# Binder notebook: a minibinder against a TrmH family RNA methyltransferase

Target, a TrmH family RNA methyltransferase from Bacteria (possibly one domain of it): MTPQGFFAIIEKPHYDISKAQQVLLIDRVQDPGNLGTLIRTADAAGMDAVIMEKGTTDPYQDKVLRASQGSVFHLPVMTQDLDTFITQ

Starting binder, 89 residues: SRERILEAVEELRRRSPLRVAVSAPDDSLDEPAVERVLDFFDRVIEAIAERVRRTGDPADRRLLEDLREGREAARDAARQGGLIIILRL

Predicted starting complex, target first:
Amino acid sequence: MTPQGFFAIIEKPHYDISKAQQVLLIDRVQDPGNLGTLIRTADAAGMDAVIMEKGTTDPYQDKVLRASQGSVFHLPVMTQDLDTFITQ
Amino acid sequence: SRERILEAVEELRRRSPLRVAVSAPDDSLDEPAVERVLDFFDRVIEAIAERVRRTGDPADRRLLEDLREGREAARDAARQGGLIIILRL
Repeated sequence: MTPQGFFAIIEKPHYDISKAQQVLLIDRVQDPGNLGTLIRTADAAGMDAVIMEKGTTDPYQDKVLRASQGSVFHLPVMTQDLDTFITQ
Repeated sequence: SRERILEAVEELRRRSPLRVAVSAPDDSLDEPAVERVLDFFDRVIEAIAERVRRTGDPADRRLLEDLREGREAARDAARQGGLIIILRL
């Protein structure tokens, strides 16, 4: 039996980014390797958050977690409507 | 949705150009937009590479490697239709 028979429901964390100074915004990055690497790079560069448009691949899936080398747990990674976020 | 995001970025650039370190790709030509994102990474990479040459700091060497991998991931993602924006708040 493959691991695909296992399901886990994880509530998304709520983050306060009101003091964020530099953020990475992502839309339509579907490759988990690229997404994970971008998250790792944002963490390494000292960015304050990664914000994704709805429809980008799940940042908490196993492949993204591995590619990010744990960075997905070191800085806020969240999904928001990017055009609204930019204009606020 | 992509066009609304790009419009929001352009509006922010008009109002506060110092707040956008790297802008969204131009939707008229993918290749020029990719180069703009890569130019951001290249400028940071060069700054860190210069610091590595001066200090030899192992943390900076690891940062440099991460930035180079990030650059390639950004290029691959953009060529697959991804949109990558670095925004200073």

Every structure, contact and effect on binding below is a structure model's estimate, plausible perhaps, but not tested at the bench.

## Step 1: G70D, I85P and R88A

Three mutations go in together: G to D at position 70, I to P at position 85, and R to A at position 88. G70, on the binder's third helix, sits lightly against the target's T37, L38 and T41. I85, in the second strand, packs on L25 and pairs with it backbone to backbone. R88, near the strand's end, packs on Q22.

The set is predicted to be severely damaging, so the starting binder remains the working design. The model finds no reliable placement for the variant, leaving no new contacts to read. Proline has no backbone N–H to offer a hydrogen bond, so I85P may disturb the strand pairing, but the three effects cannot be separated.

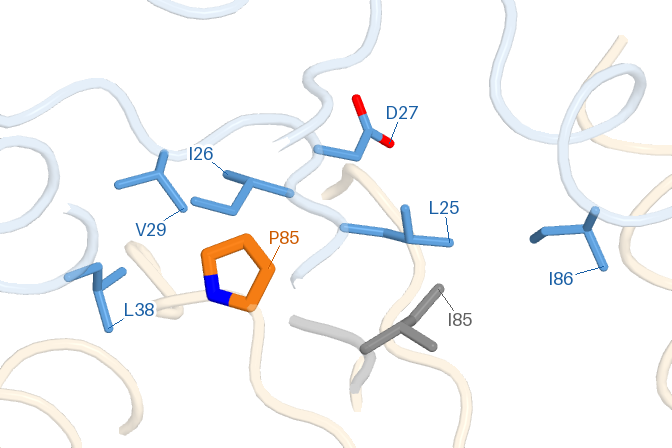
I85P beside target residues L25, I26, D27, V29, L38 and I86, with the variant laid onto the earlier pose; the old side chain is gray, the new one orange and the target's residues blue. These views use one predicted model apiece and draw its polar contacts as dashes; the text goes by what most predictions agree on, which may be fewer bonds.

## Step 2: A8L, L12F and R88K

The next mutations are A to L at position 8, L to F at position 12, and R to K at position 88. On the first helix, A8 packs on the target's D83 and I86, and L12 also packs on I86. R88 lies against Q22.

The calculation strongly disfavors this trio, and the working design stands. Again the variant has no dependable modelled position. Two larger side chains on one helix face may crowd the target, though R88K came along too and no single mutation can be blamed.

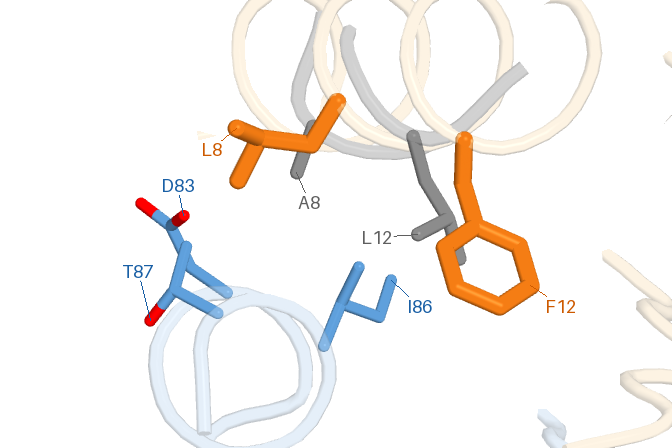
A8L and L12F beside target residues D83, I86 and T87.

## Step 3: F40Y, L67F and A73R

Here F becomes Y at position 40, L becomes F at position 67, and A becomes R at position 73. F40, on the second helix, lightly meets the target's Q22. On the third, L67 grazes T41 and A45, while A73 packs on N34, T37 and L38.

Together they are predicted to impair binding greatly, and none is kept. The predicted complex is too uncertain to show what replaces the old contacts. A73R is the biggest change in size and charge, at a spot where a small residue lies close to the target, so it is a reasonable suspect but not a proven one.

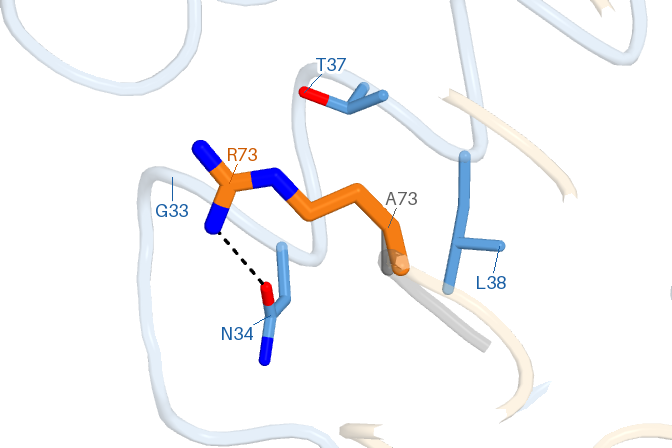
A73R beside target residues G33, N34, T37 and L38.

## Step 4: S1N, R2K and I5L

All three mutations are at the binder's start: S to N at position 1, R to K at position 2, and I to L at position 5. S1 hydrogen-bonds to the target's E53. R2 sits near R28, a like charge. I5 packs on D27, E53, L82 and D83.

Binding is predicted to be much weaker, and the working design is unchanged. No trustworthy arrangement emerges from the model. Each swap keeps the general character of the side chain, so the contacts do not explain so large a loss.

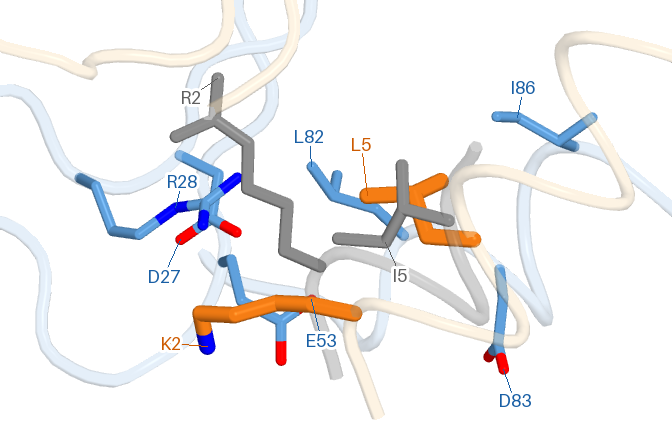
R2K and I5L beside target residues D27, R28, E53, L82, D83 and I86.

## Step 5: L63R

A single mutation, L to R at position 63, falls on the third helix, where L63 packs on the target's A44.

This variant is predicted to bind more tightly, and it becomes the working design. R63 still packs on A44. Elsewhere, R2 now packs on R28, V44 on A45, and D66 on R40. Perhaps a long, charged chain suits this position better than a purely greasy one.

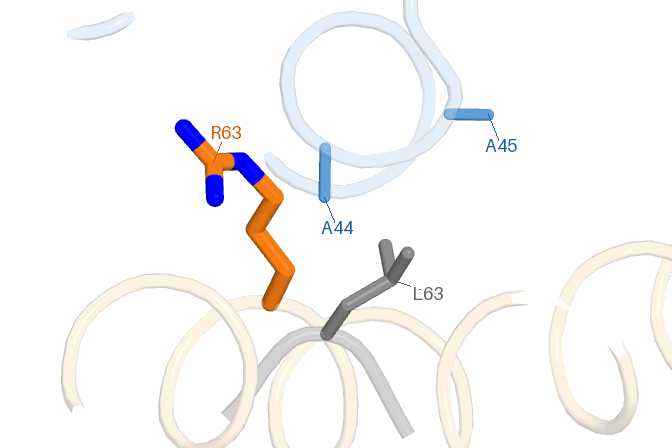
L63R beside target residues A44 and A45.

## Step 6: R63F

The same position changes again, R to F at 63. In the working design, R63 packs on the target's A44.

The mutation is predicted to diminish binding sharply, so R63 stays. F63 reaches both A44 and A45, yet F40 loses its packing on Q22, V44 on A45, and L67 on A44. The likely reason is that a bulky, uncharged ring fits poorly here and unsettles its neighbors.

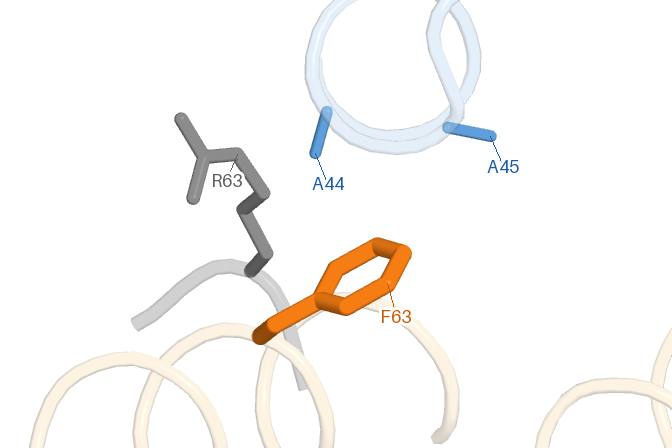
R63F beside target residues A44 and A45.

## Step 7: V44A

On the second helix, V becomes A at position 44. V44 packs on the target's A45.

The change is predicted to be tolerated, with binding about level, and the working design is kept as it was. A44 of the binder has no lasting contact with the target. The small patch that valine covers probably contributes little.

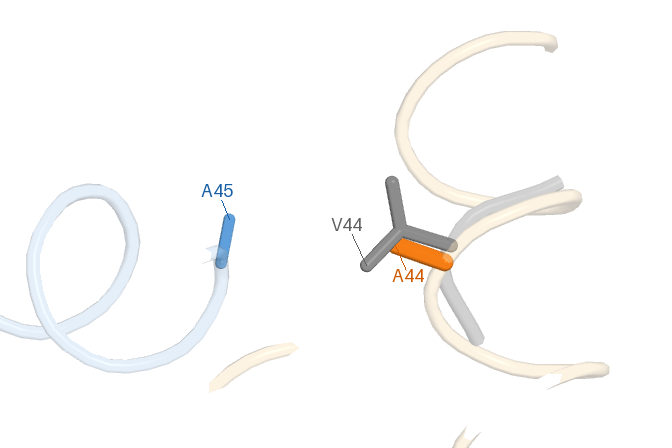
V44A beside target residue A45.

## Step 8: L83A

In the second strand, L becomes A at position 83. L83 packs on the target's D27 and also pairs with it through the backbone.

Predicted binding is essentially unchanged, and L83 is retained. A83 keeps the backbone hydrogen bond and loses the side-chain packing. A greasy side chain beside a charged aspartate may add little, leaving the backbone to do most of the work.

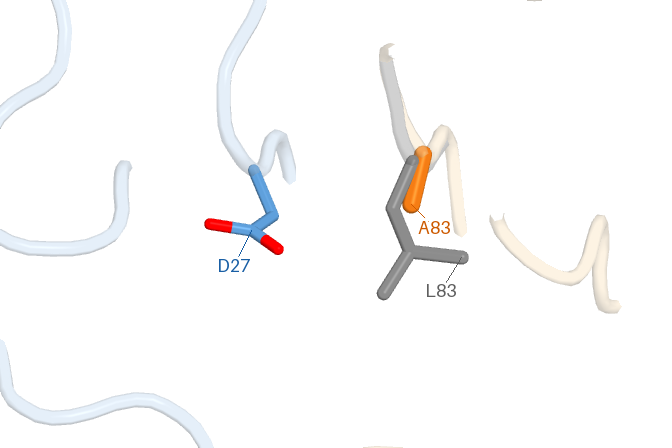
L83A beside target residue D27.

## Step 9: R63Y

Position 63 returns, this time R to Y. R63 packs on the target's A44, as before.

The calculation disfavors tyrosine, and arginine stays. Y63 packs on A44 too, so that contact alone does not decide the matter. As with phenylalanine, the loss fits a position that favors a charged chain over an aromatic ring.

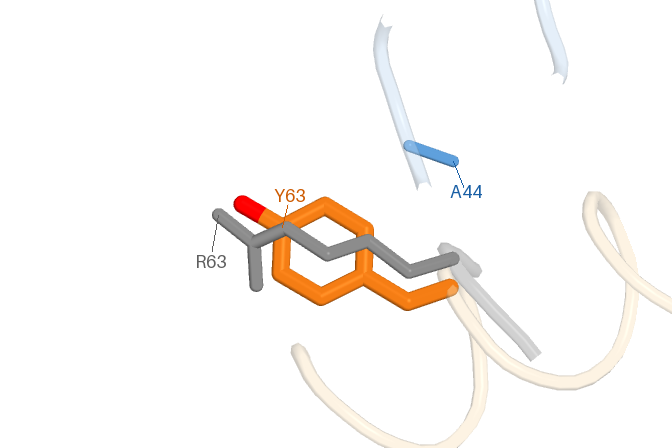
R63Y beside target residue A44.

## Step 10: G81Y

In the loop before the second strand, G becomes Y at position 81. G81 only skims the target's R28.

Tyrosine here is predicted to bind more weakly, and the working design holds. Y81 still does no more than skim R28. The contacts give no reason for the loss; a large ring may simply be awkward where glycine had no side chain at all.

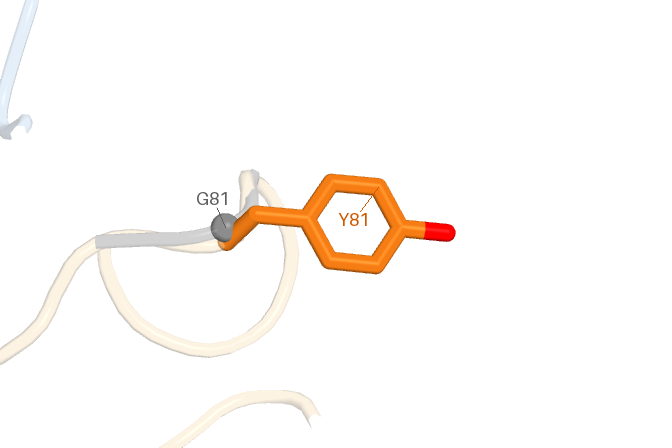
G81Y, with no target residue close enough to be drawn.

## Step 11: Q80M

At the end of the third helix, Q becomes M at position 80. Q80 lies loosely near the target's D31 and N34.

The mutation is predicted to impair binding, and it is not carried forward. M80 stays near N34 but loses its touch with D31. A greasy side chain is probably a poorer neighbor than glutamine for these polar residues.

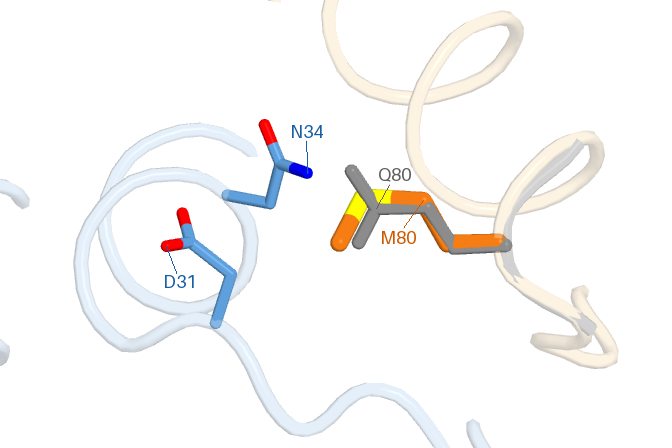
Q80M beside target residues D31 and N34.

## Step 12: F41G, D66E and R88E

Three mutations come together: F to G at position 41, D to E at position 66, and R to E at position 88. F41 packs on the target's T41. D66 packs on R40, forms a salt bridge with it, and makes a backbone hydrogen bond to T41. R88 lightly meets Q21 and Q22.

The combination is predicted to be very damaging, and all three are dropped. G41 has no steady contact, E66 keeps its packing and backbone bond but not the salt bridge, and E88 stays as loosely placed as R88 was. G70 also loses a backbone hydrogen bond to T41. Losing an aromatic side chain and a charge pair could both hurt, but their shares are unknown.

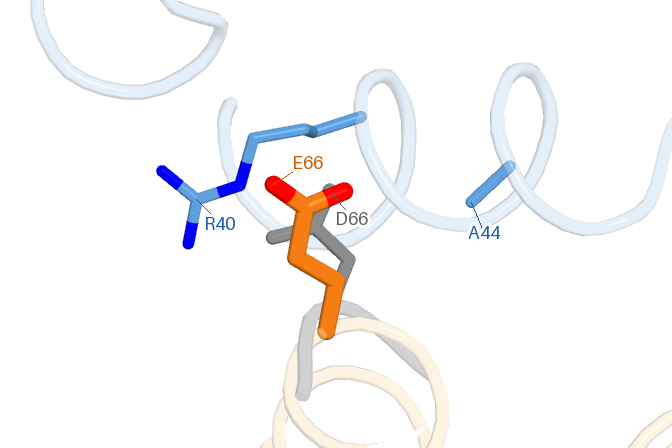
D66E beside target residues R40 and A44.

## Step 13: L18D

L becomes D at position 18, in a loop with no steady contact with the target.

The mutation is predicted to be advantageous, and the working design now carries D18. D18 does not meet the target either. Elsewhere, L89 gains packing on F85 while A8 loses its packing on D83. A charged residue may be more at ease than leucine in a loop away from the interface, though the contacts do not prove it.

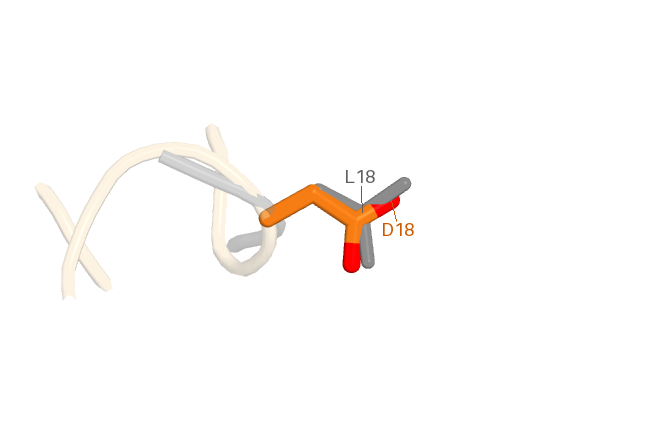
L18D, with no target residue close enough to be drawn.

## Step 14: V34Y

On the second helix, V becomes Y at position 34, another place without steady target contact.

The calculation sees no real difference, and V34 remains. Y34 makes no lasting contact, and V44 stops packing on the target's A45. Step 7 suggested that this V44 contact matters little, which agrees with the flat result.

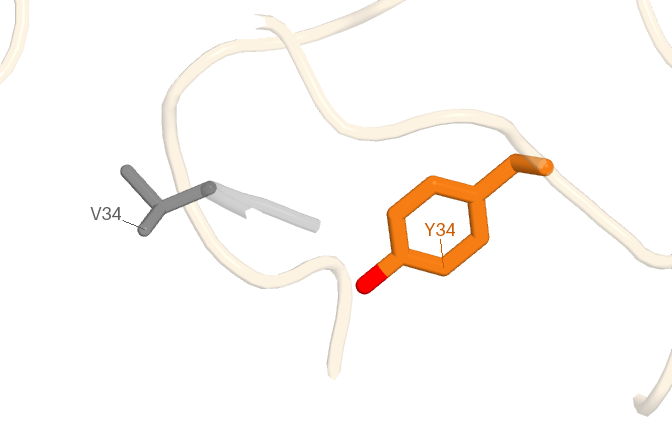
V34Y, with the old binder laid onto the new pose and no target residue close enough to be drawn.

## Step 15: A74F, R88I and L89R

The mutations are A to F at position 74, R to I at position 88, and L to R at position 89. A74, on the third helix, just reaches the target's L38. R88 packs on Q22. L89, the last residue, packs on A20, Q21, V23 and F85 and pairs with Q21 through the backbone.

As a set they are predicted to boost binding, and all three enter the working design. F74 packs on L38 and T41, I88 only lightly meets Q21 and Q22, and R89 keeps just the backbone bond. F41 gains packing on A45 and M47, while D66 and G70 lose backbone bonds to T41 and A73 loses L38. The larger aromatic surface of F74 may help, but nothing here isolates it.

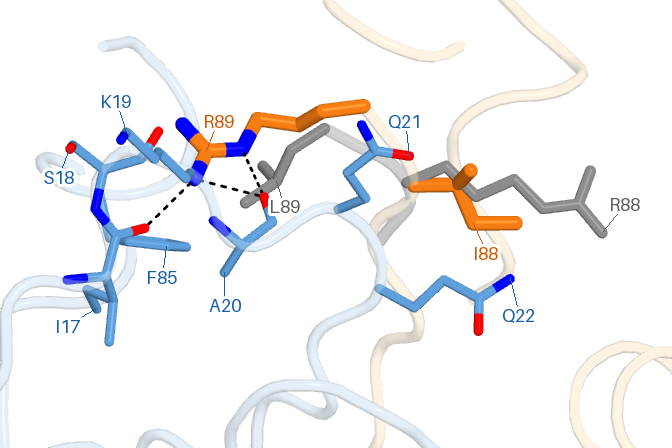
R88I and L89R beside target residues I17, S18, K19, A20, Q21, Q22 and F85.

## Step 16: D76E

On the third helix, D becomes E at position 76. D76 sits at the edge of contact with the target's N34.

Glutamate is predicted to weaken binding, and D76 is kept. E76 remains just as marginal beside N34. F74 gains packing on L24, but A73 loses N34 and A77 loses V29. The charge is the same, so the longer side chain may be what disturbs this stretch.

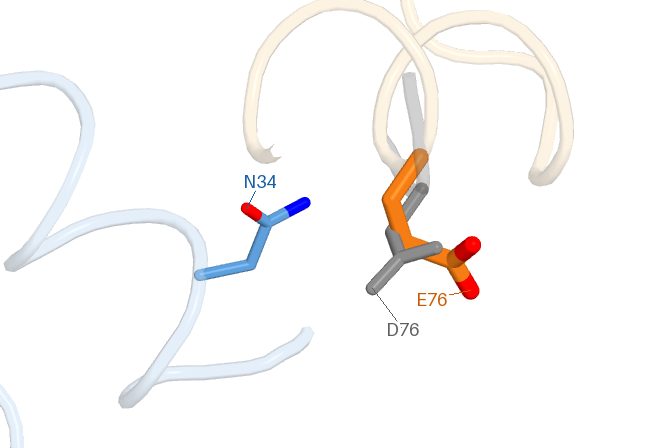
D76E beside target residue N34.

## Step 17: R89E

At the binder's last residue, R becomes E at position 89. R89 pairs with the target's Q21 through the backbone.

The swap is predicted to bind far more weakly, and R89 stays. E89 keeps the backbone bond, while A73 loses its packing on N34. Since that bond survives, the reversal of charge is the likelier cause.

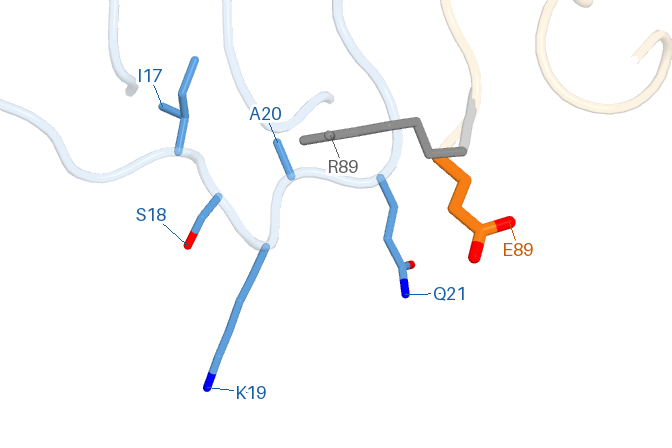
R89E beside target residues I17, S18, K19, A20 and Q21.

## The final design

The best design overall is the one formed in step 15, carrying L18D, L63R, A74F, R88I and L89R. It is predicted to bind far more tightly than the starting binder.

Final binder: SRERILEAVEELRRRSPDRVAVSAPDDSLDEPAVERVLDFFDRVIEAIAERVRRTGDPADRRRLEDLREGREAFRDAARQGGLIIILIR

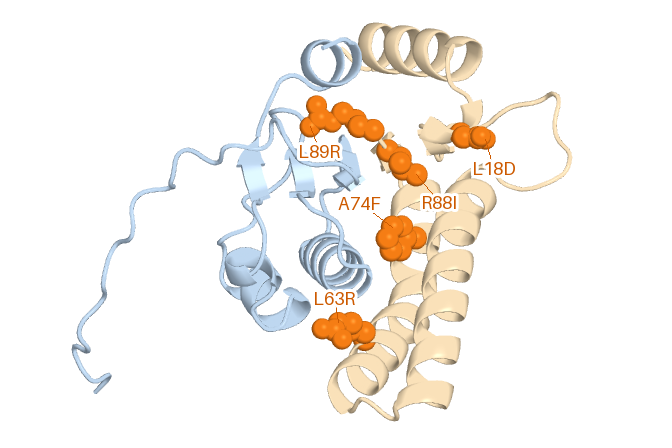
The whole final complex, with the target pale blue, the binder pale orange, and the side chains that differ from the start shown as orange spheres.

## What this target wants from a binder

The predictions favor a strand that pairs with the target's own edge: binder residues 83, 85 and 87 bond through their backbones to D27, L25 and V23. Proline is a risk there, though I85P was tested only in company. The side chain at 83 can shrink to alanine at little predicted cost.

The third helix faces the target's R40, T41, A44 and L38. Acids at 66 and 69 suit R40's positive charge. Position 63 favors arginine over leucine, phenylalanine or tyrosine. Phenylalanine at 74 covers L38 and T41 and belongs to a favorable set, but its own share is untested. Aspartate at 76 and glutamine at 80 are favored over the glutamate and methionine tried there.

On the first helix, I5 fills a mixed patch of D27, E53, L82 and D83, and R2 and R4 place positive charge near D27 and D83. Crowding this helix looks risky, but only grouped mutations say so. At the chain's end, arginine at 89 is clearly favored over glutamate. Away from the contacts, a charged residue can still help, as D18 appears to do.